The target is a murein hydrolase activator EnvC family protein from Methylophaga, possibly a single domain of it.

Target sequence: MKPNTPFSRLTGKLDWPVSGKILARYGSSRNLGKLKWQGIVIASPTGNDVKATAAGTVVFADWLRGFGLLIIIDHGDKYMTLYGNNESLLRDVGEYVKAGDVIAQSGEQGIRGLSGLYFEIRHRGSPTNPLKWLGKQG

Starting binder sequence: MRRRRRFEFTPEERELIRRARAKGSGFSPEERERLREALENGDAEAFYEFLLELLKRRLKRQQ

All structures and binding outcomes here are computed, not measured.

## Candidate 1

What happens when the binder changes arginine 6 to aspartate, glutamate 13 to aspartate and glycine 42 to asparagine? The candidate ranks better than the start and becomes the running best. In a binder loop, Asn42 hydrogen-bonds to the target's Gln38 and rests against its Pro127, where glycine made no lasting contact. Asp6 only grazes the target's Lys78, and Asp13 stays clear. The new hydrogen bond may help, though no edit is tested alone.

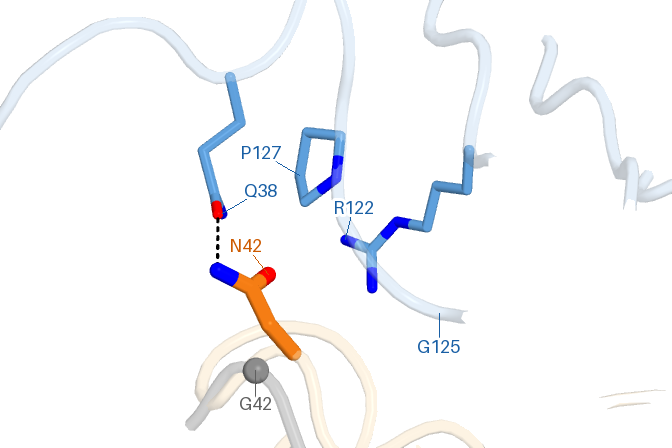
Glycine 42 to asparagine near the target's Gln38 and Pro127, with the old side chain gray, the new one orange and target residues blue. These views use one predicted model apiece and draw its polar contacts as dashes; a bond that most other predictions lack is treated as absent in the text.

## Candidate 2

How does the binder fare with phenylalanine 9 to leucine, isoleucine 17 to threonine and glutamate 40 to arginine? It ranks worse, so the edits are dropped. Leu9 keeps the ring's contact with the target's Asp74 but misses its Val59, and Arg40 forfeits a salt bridge to the target's Arg30. Those losses may outweigh Thr17 settling against the target's Val93.

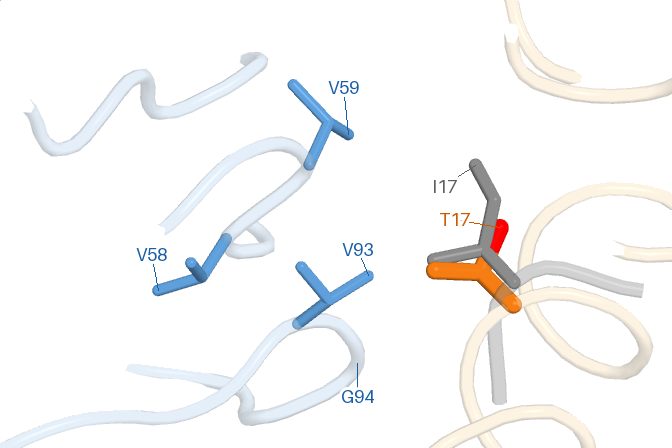
Isoleucine 17 to threonine, with the target's Val59, Val93 and Gly94.

## Candidate 3

What about leucine 35 to histidine and asparagine 42 to leucine in the binder? By the model, this candidate is less likely to bind and is set aside. Leu42 still meets the target's Pro127, but its side chain cannot hydrogen-bond to Gln38. His35, in the second helix, preserves contact with the target's Phe60, though a polar ring may suit that greasy neighbor less.

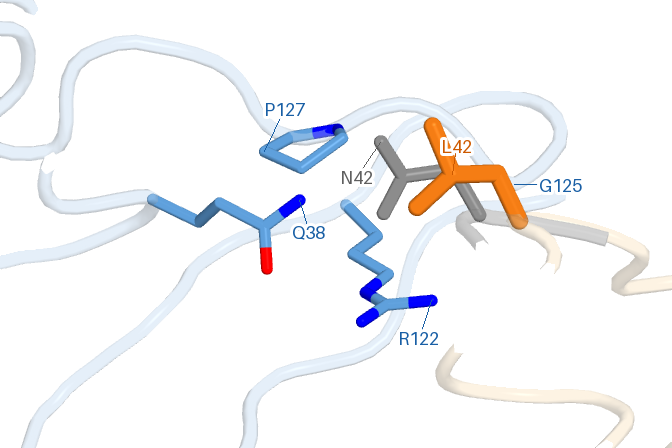
Asparagine 42 to leucine, with the target's Gln38 and Pro127.

## Candidate 4

Where do glutamate 8 to arginine, arginine 14 to lysine and arginine 21 to phenylalanine leave the binder? They leave it ranking worse than the running best, which stands. Arg8 removes a clash of like charges with the target's Asp77, but also loses a hydrogen bond to that residue's backbone and contact with Lys78. Lys14 trades a salt bridge to the target's Asp74 for a hydrogen bond to Thr57. Phe21 moves from the target's Gly94 and Glu95 to Val93. The lost polar links are a plausible cost.

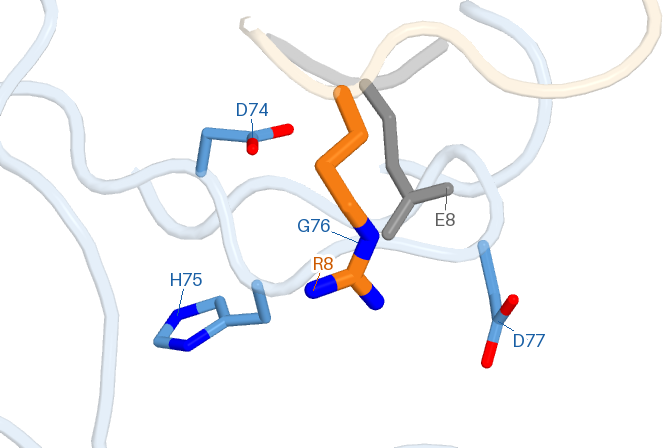
Glutamate 8 to arginine near the target's Asp77, with the old binder overlaid on the new pose.

## Candidate 5

What follows from the binder edits phenylalanine 9 to proline, phenylalanine 27 to tryptophan and leucine 39 to valine? The candidate ranks far worse and is discarded. The model cannot place it reliably, so only the old contacts offer clues. Phe9 lay on the target's Val59 and Asp74, Phe27 on its Phe60, and Leu39 on its Phe67, Ile72 and Arg122. Reshaping three nonpolar contacts at once probably disrupts the fit.

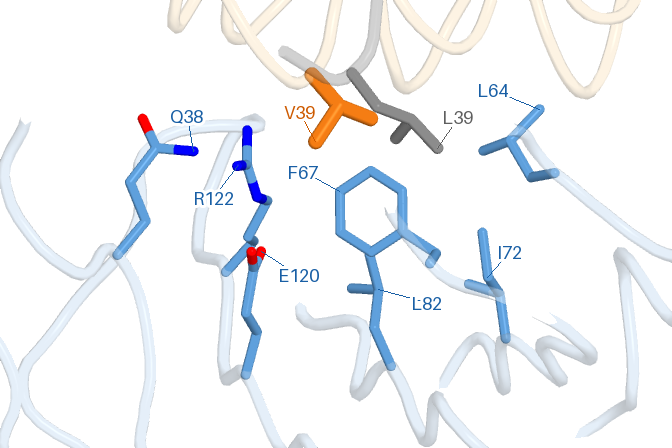
Leucine 39 to valine, with the target's Phe67, Ile72 and Arg122.

## Candidate 6

How does the binder respond to arginine 36 to alanine, tyrosine 48 to phenylalanine and lysine 56 to arginine? It is more likely to bind, by the model, and all three edits carry forward. Arg36 sat beside the target's Arg65, positive against positive. Ala36 touches the target's Leu64 instead, and the binder's Glu40 now pairs with Arg65. In the third helix, Phe48 sheds a hydroxyl and contacts the target's Val59 as well as Met80, while Arg56 stays off the interface. Less repulsion and more nonpolar packing could both contribute.

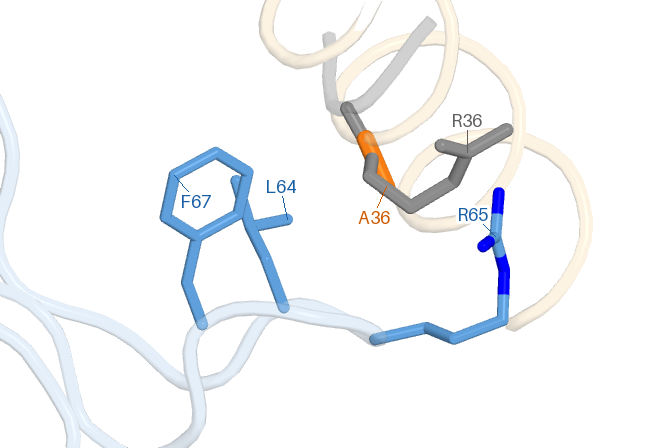
Arginine 36 to alanine, with the target's Leu64, Arg65 and Phe67.

## Candidate 7

What do isoleucine 17 to leucine and arginine 21 to glycine do for the binder? Together they rank better, giving a new running best. In the first helix, Ile17 only skimmed the target, whereas Leu17 nestles against its Val59 and Val93. Leucine's different branching may fit these valines more closely. Arg21 was only brushing the target's Asp92, Val93 and Glu95, so glycine seems to sacrifice little.

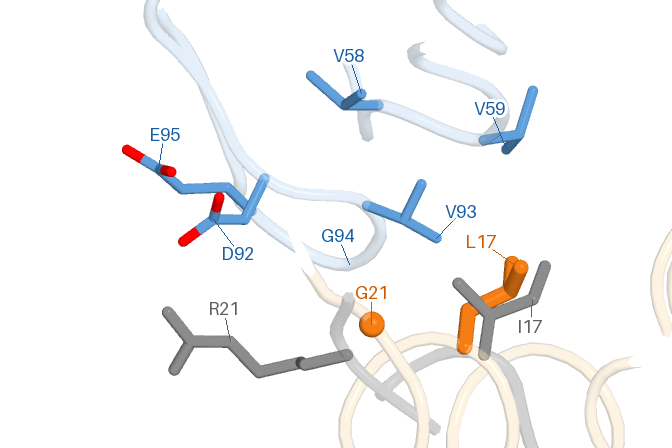
Isoleucine 17 to leucine and arginine 21 to glycine, with the target's Val59, Asp92, Val93 and Glu95.

## Candidate 8

What if the binder takes phenylalanine 9 to lysine and leucine 35 to serine? The model finds it far less likely to bind and gives no dependable placement, so neither edit stays. Phe9 covered the target's Val59, Asp74 and Met80, and Leu35 leaned on its Leu64. A charged chain and a small polar one are probably poor substitutes on this largely greasy surface.

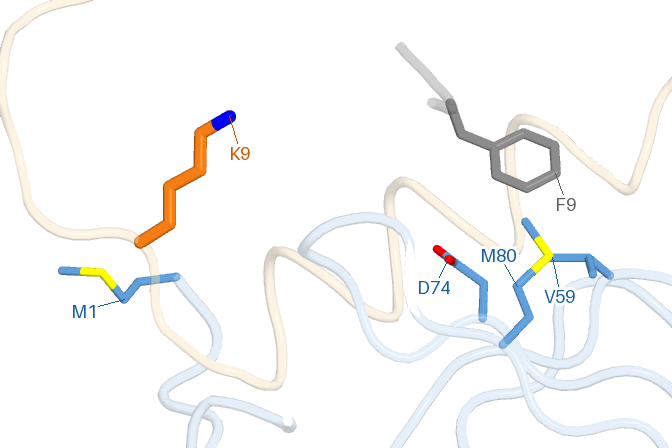
Phenylalanine 9 to lysine near the target's Val59, Asp74 and Met80, with the variant overlaid on the earlier pose.

## Candidate 9

How do glycine 24 to lysine and leucine 39 to phenylalanine affect the binder? Its ranking is far worse, and the running best holds. Leu39 fitted among the target's Phe67, Ile72, Leu82 and Arg122, with its backbone hydrogen-bonded to Arg122. Phe39 picks up the target's Leu64 but loses Ile72 and that bond, suggesting that this ring sits differently in the site. Lys24 merely grazes the target's Asp92, though losing a flexible loop glycine could also matter.

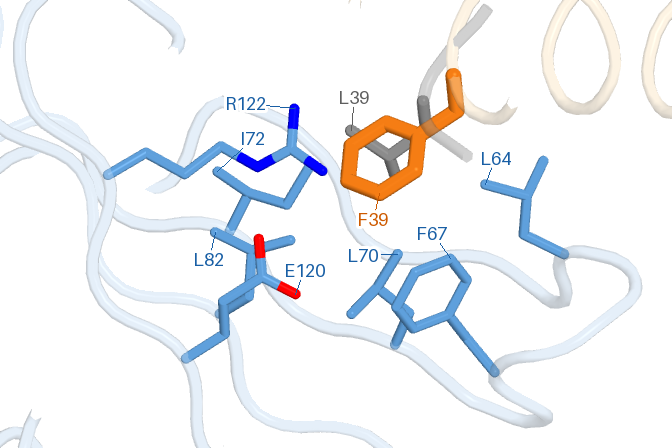
Leucine 39 to phenylalanine, with the target's Leu64, Phe67, Ile72, Leu82 and Arg122.

## Candidate 10

What comes of arginine 14 to tyrosine and leucine 51 to methionine in the binder? This pair ranks better and joins the running best. Arg14 formed a salt bridge with the target's Asp74. Tyr14 hydrogen-bonds to the same residue and also lies against Thr57, so it may serve both neighbors. Met51 touches the target's Phe60 as leucine did, and the binder's Phe27 gains contact with that ring and a backbone hydrogen bond to the target's Asp62.

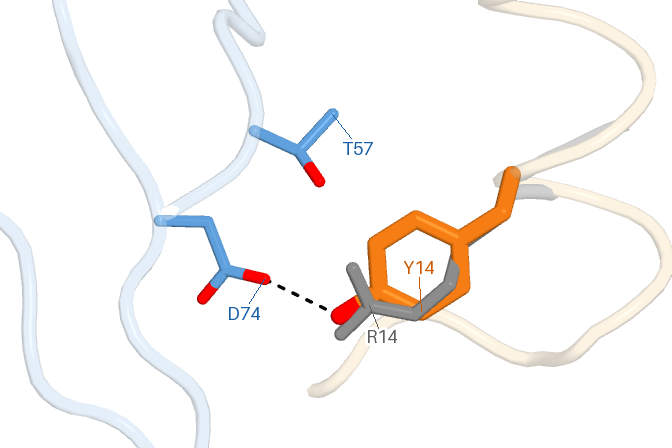
Arginine 14 to tyrosine, with the target's Thr57 and Asp74.

## Candidate 11

Where does the binder land with arginine 5 to lysine and asparagine 41 to alanine? It ranks about the same, and the edits are not kept. Lys5, like arginine, only skims the target's Arg124 and Gly125, and position 41 makes no lasting contact either way. Mild edits at the margins appear to matter little.

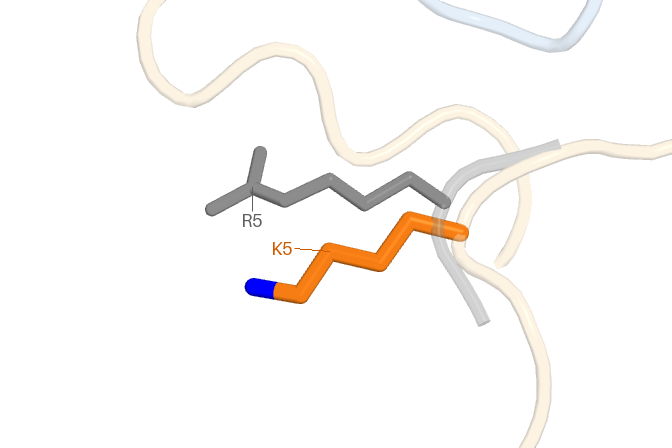
Arginine 5 to lysine, with no target residue near enough to draw.

## Candidate 12

What is the effect of glutamate 8 to glutamine and leucine 39 to lysine on the binder? It becomes far less likely to bind, by the model, and is dropped without a trustworthy structure to inspect. Glu8 lay against the target's Lys78, and glutamine removes its complementary charge. Lysine at 39 would bring a positive charge among the target's Phe67, Ile72 and Leu82, next to Arg122, which seems the greater liability.

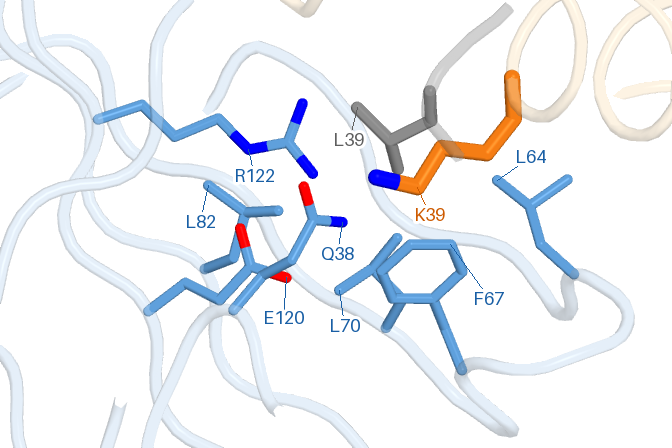
Leucine 39 to lysine near the target's Phe67, Leu82 and Arg122, with the variant overlaid on the earlier pose.

## Candidate 13

How does the binder do with tyrosine 14 to arginine, leucine 35 to alanine and glutamate 40 to tryptophan? It ranks far worse, leaving the running best in place. Arg14 restores the salt bridge to the target's Asp74 but gives up Thr57, and short Ala35 hardly reaches the target's Leu64. Trp40 lies on the target's Arg30 and Phe67 but cannot replace glutamate's salt bridge to Arg65. These losses may add up.

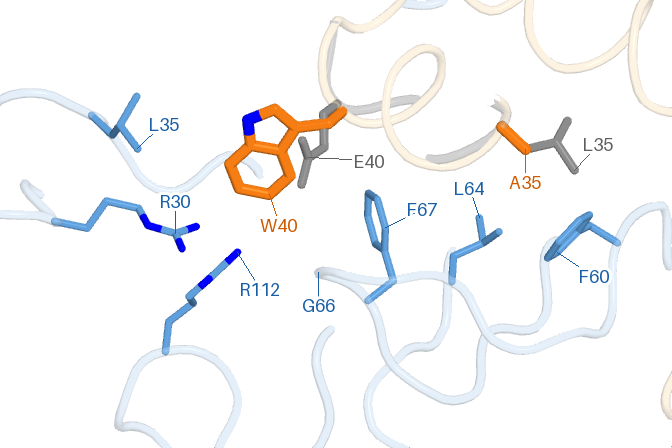
Glutamate 40 to tryptophan and leucine 35 to alanine, with the target's Arg30, Leu64 and Phe67.

## Candidate 14

What about serine 25 to arginine, leucine 39 to tryptophan and methionine 51 to tyrosine in the binder? The result ranks worse and is not adopted. Trp39 keeps all of leucine's partners and the backbone hydrogen bond, so bulk alone does not explain the trouble with Phe39. Tyr51 still meets the target's Phe60. Arg25, however, loses serine's contact with the target's Asp62, and the binder's Phe27 lets go of both Phe60 and Asp62. The cost may lie in that loop.

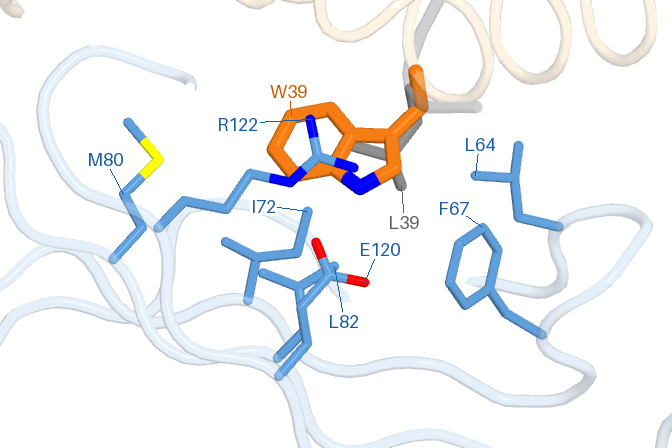
Leucine 39 to tryptophan, with the target's Phe67, Ile72, Leu82 and Arg122.

## Candidate 15

What happens with the binder edits phenylalanine 27 to serine and phenylalanine 48 to leucine? By the model, binding is far less likely, and both are rejected. Ser27 loses the target's Phe60 and the hydrogen bond to Asp62. The binder shifts on the target, and Leu48 ends up against the target's Arg124 and Gly125 instead of Val59, Ile72 and Met80. One or both rings probably help hold the binder in position.

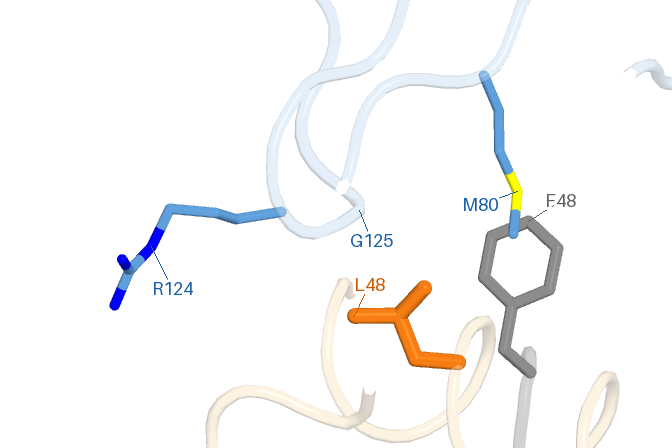
Phenylalanine 48 to leucine near the target's Met80, Arg124 and Gly125, with the old binder overlaid on the new pose.

## Candidate 16

How do leucine 35 to valine and glutamate 40 to glutamine play out in the binder? The candidate ranks far worse and is left behind. Val35 keeps the target's Leu64 and adds Phe60, while Gln40 exchanges the salt bridge to the target's Arg65 for a hydrogen bond to its backbone. The binder's Phe27 also loses its bond to the target's Asp62. The missing charge and valine's weaker preference for helices may contribute, but the contacts do not fully explain so large a drop.

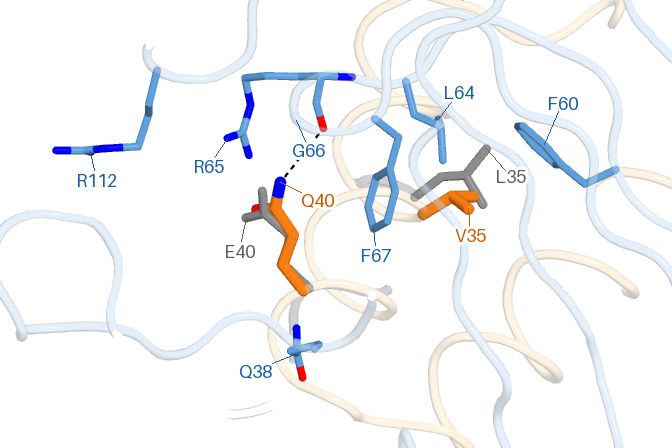
Glutamate 40 to glutamine and leucine 35 to valine, with the target's Phe60, Leu64, Arg65 and Phe67.

## What the predictions favor

The best design is candidate 10, which also carries the edits of candidates 1, 6 and 7. It ranks far better than the start, and its interface is predicted with confidence.

Final binder sequence: MRRRRDFEFTPEDYELLRRAGAKGSGFSPEERERLAEALENNDAEAFFEFMLELLRRRLKRQQ

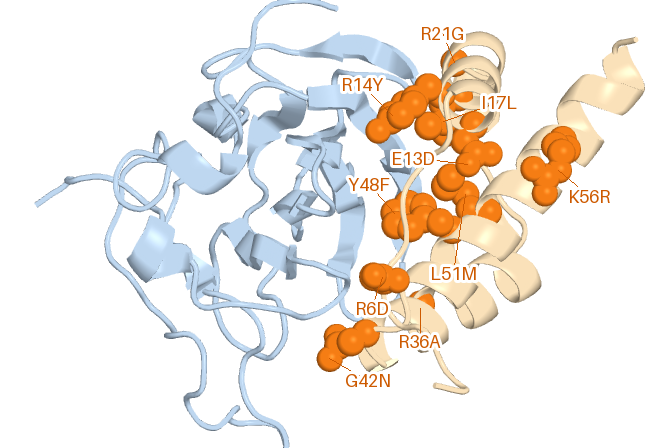
The whole final complex, with the target pale blue, the binder pale orange and side chains that differ from the start as orange spheres.

Because edits always came in groups, the preferences at single positions are inferences. The predictions favor nonpolar side chains over the target's Val59, Phe60, Leu64, Phe67, Ile72, Met80, Leu82 and Val93. The binder supplies phenylalanines at 9, 27, 47 and 48, leucines at 17, 35 and 39, and methionine at 51. Shape appears to count too, since every candidate that replaces Phe9, Phe27, Leu35 or Leu39 ranks worse, even when the substitute is also nonpolar.

Around that core, the model favors matched polar partners. The binder's Tyr14 hydrogen-bonds to the target's Asp74, its Asn42 to Gln38 and Arg122, and its backbone at 27 and 39 to Asp62 and Arg122 respectively. The target's Arg65 seems best served by the binder's Glu33 and Glu40, with a small neutral residue at 36. The predictions argue against placing positive charge beside that arginine, removing the acid at 40, and putting charged or undersized side chains into the nonpolar core.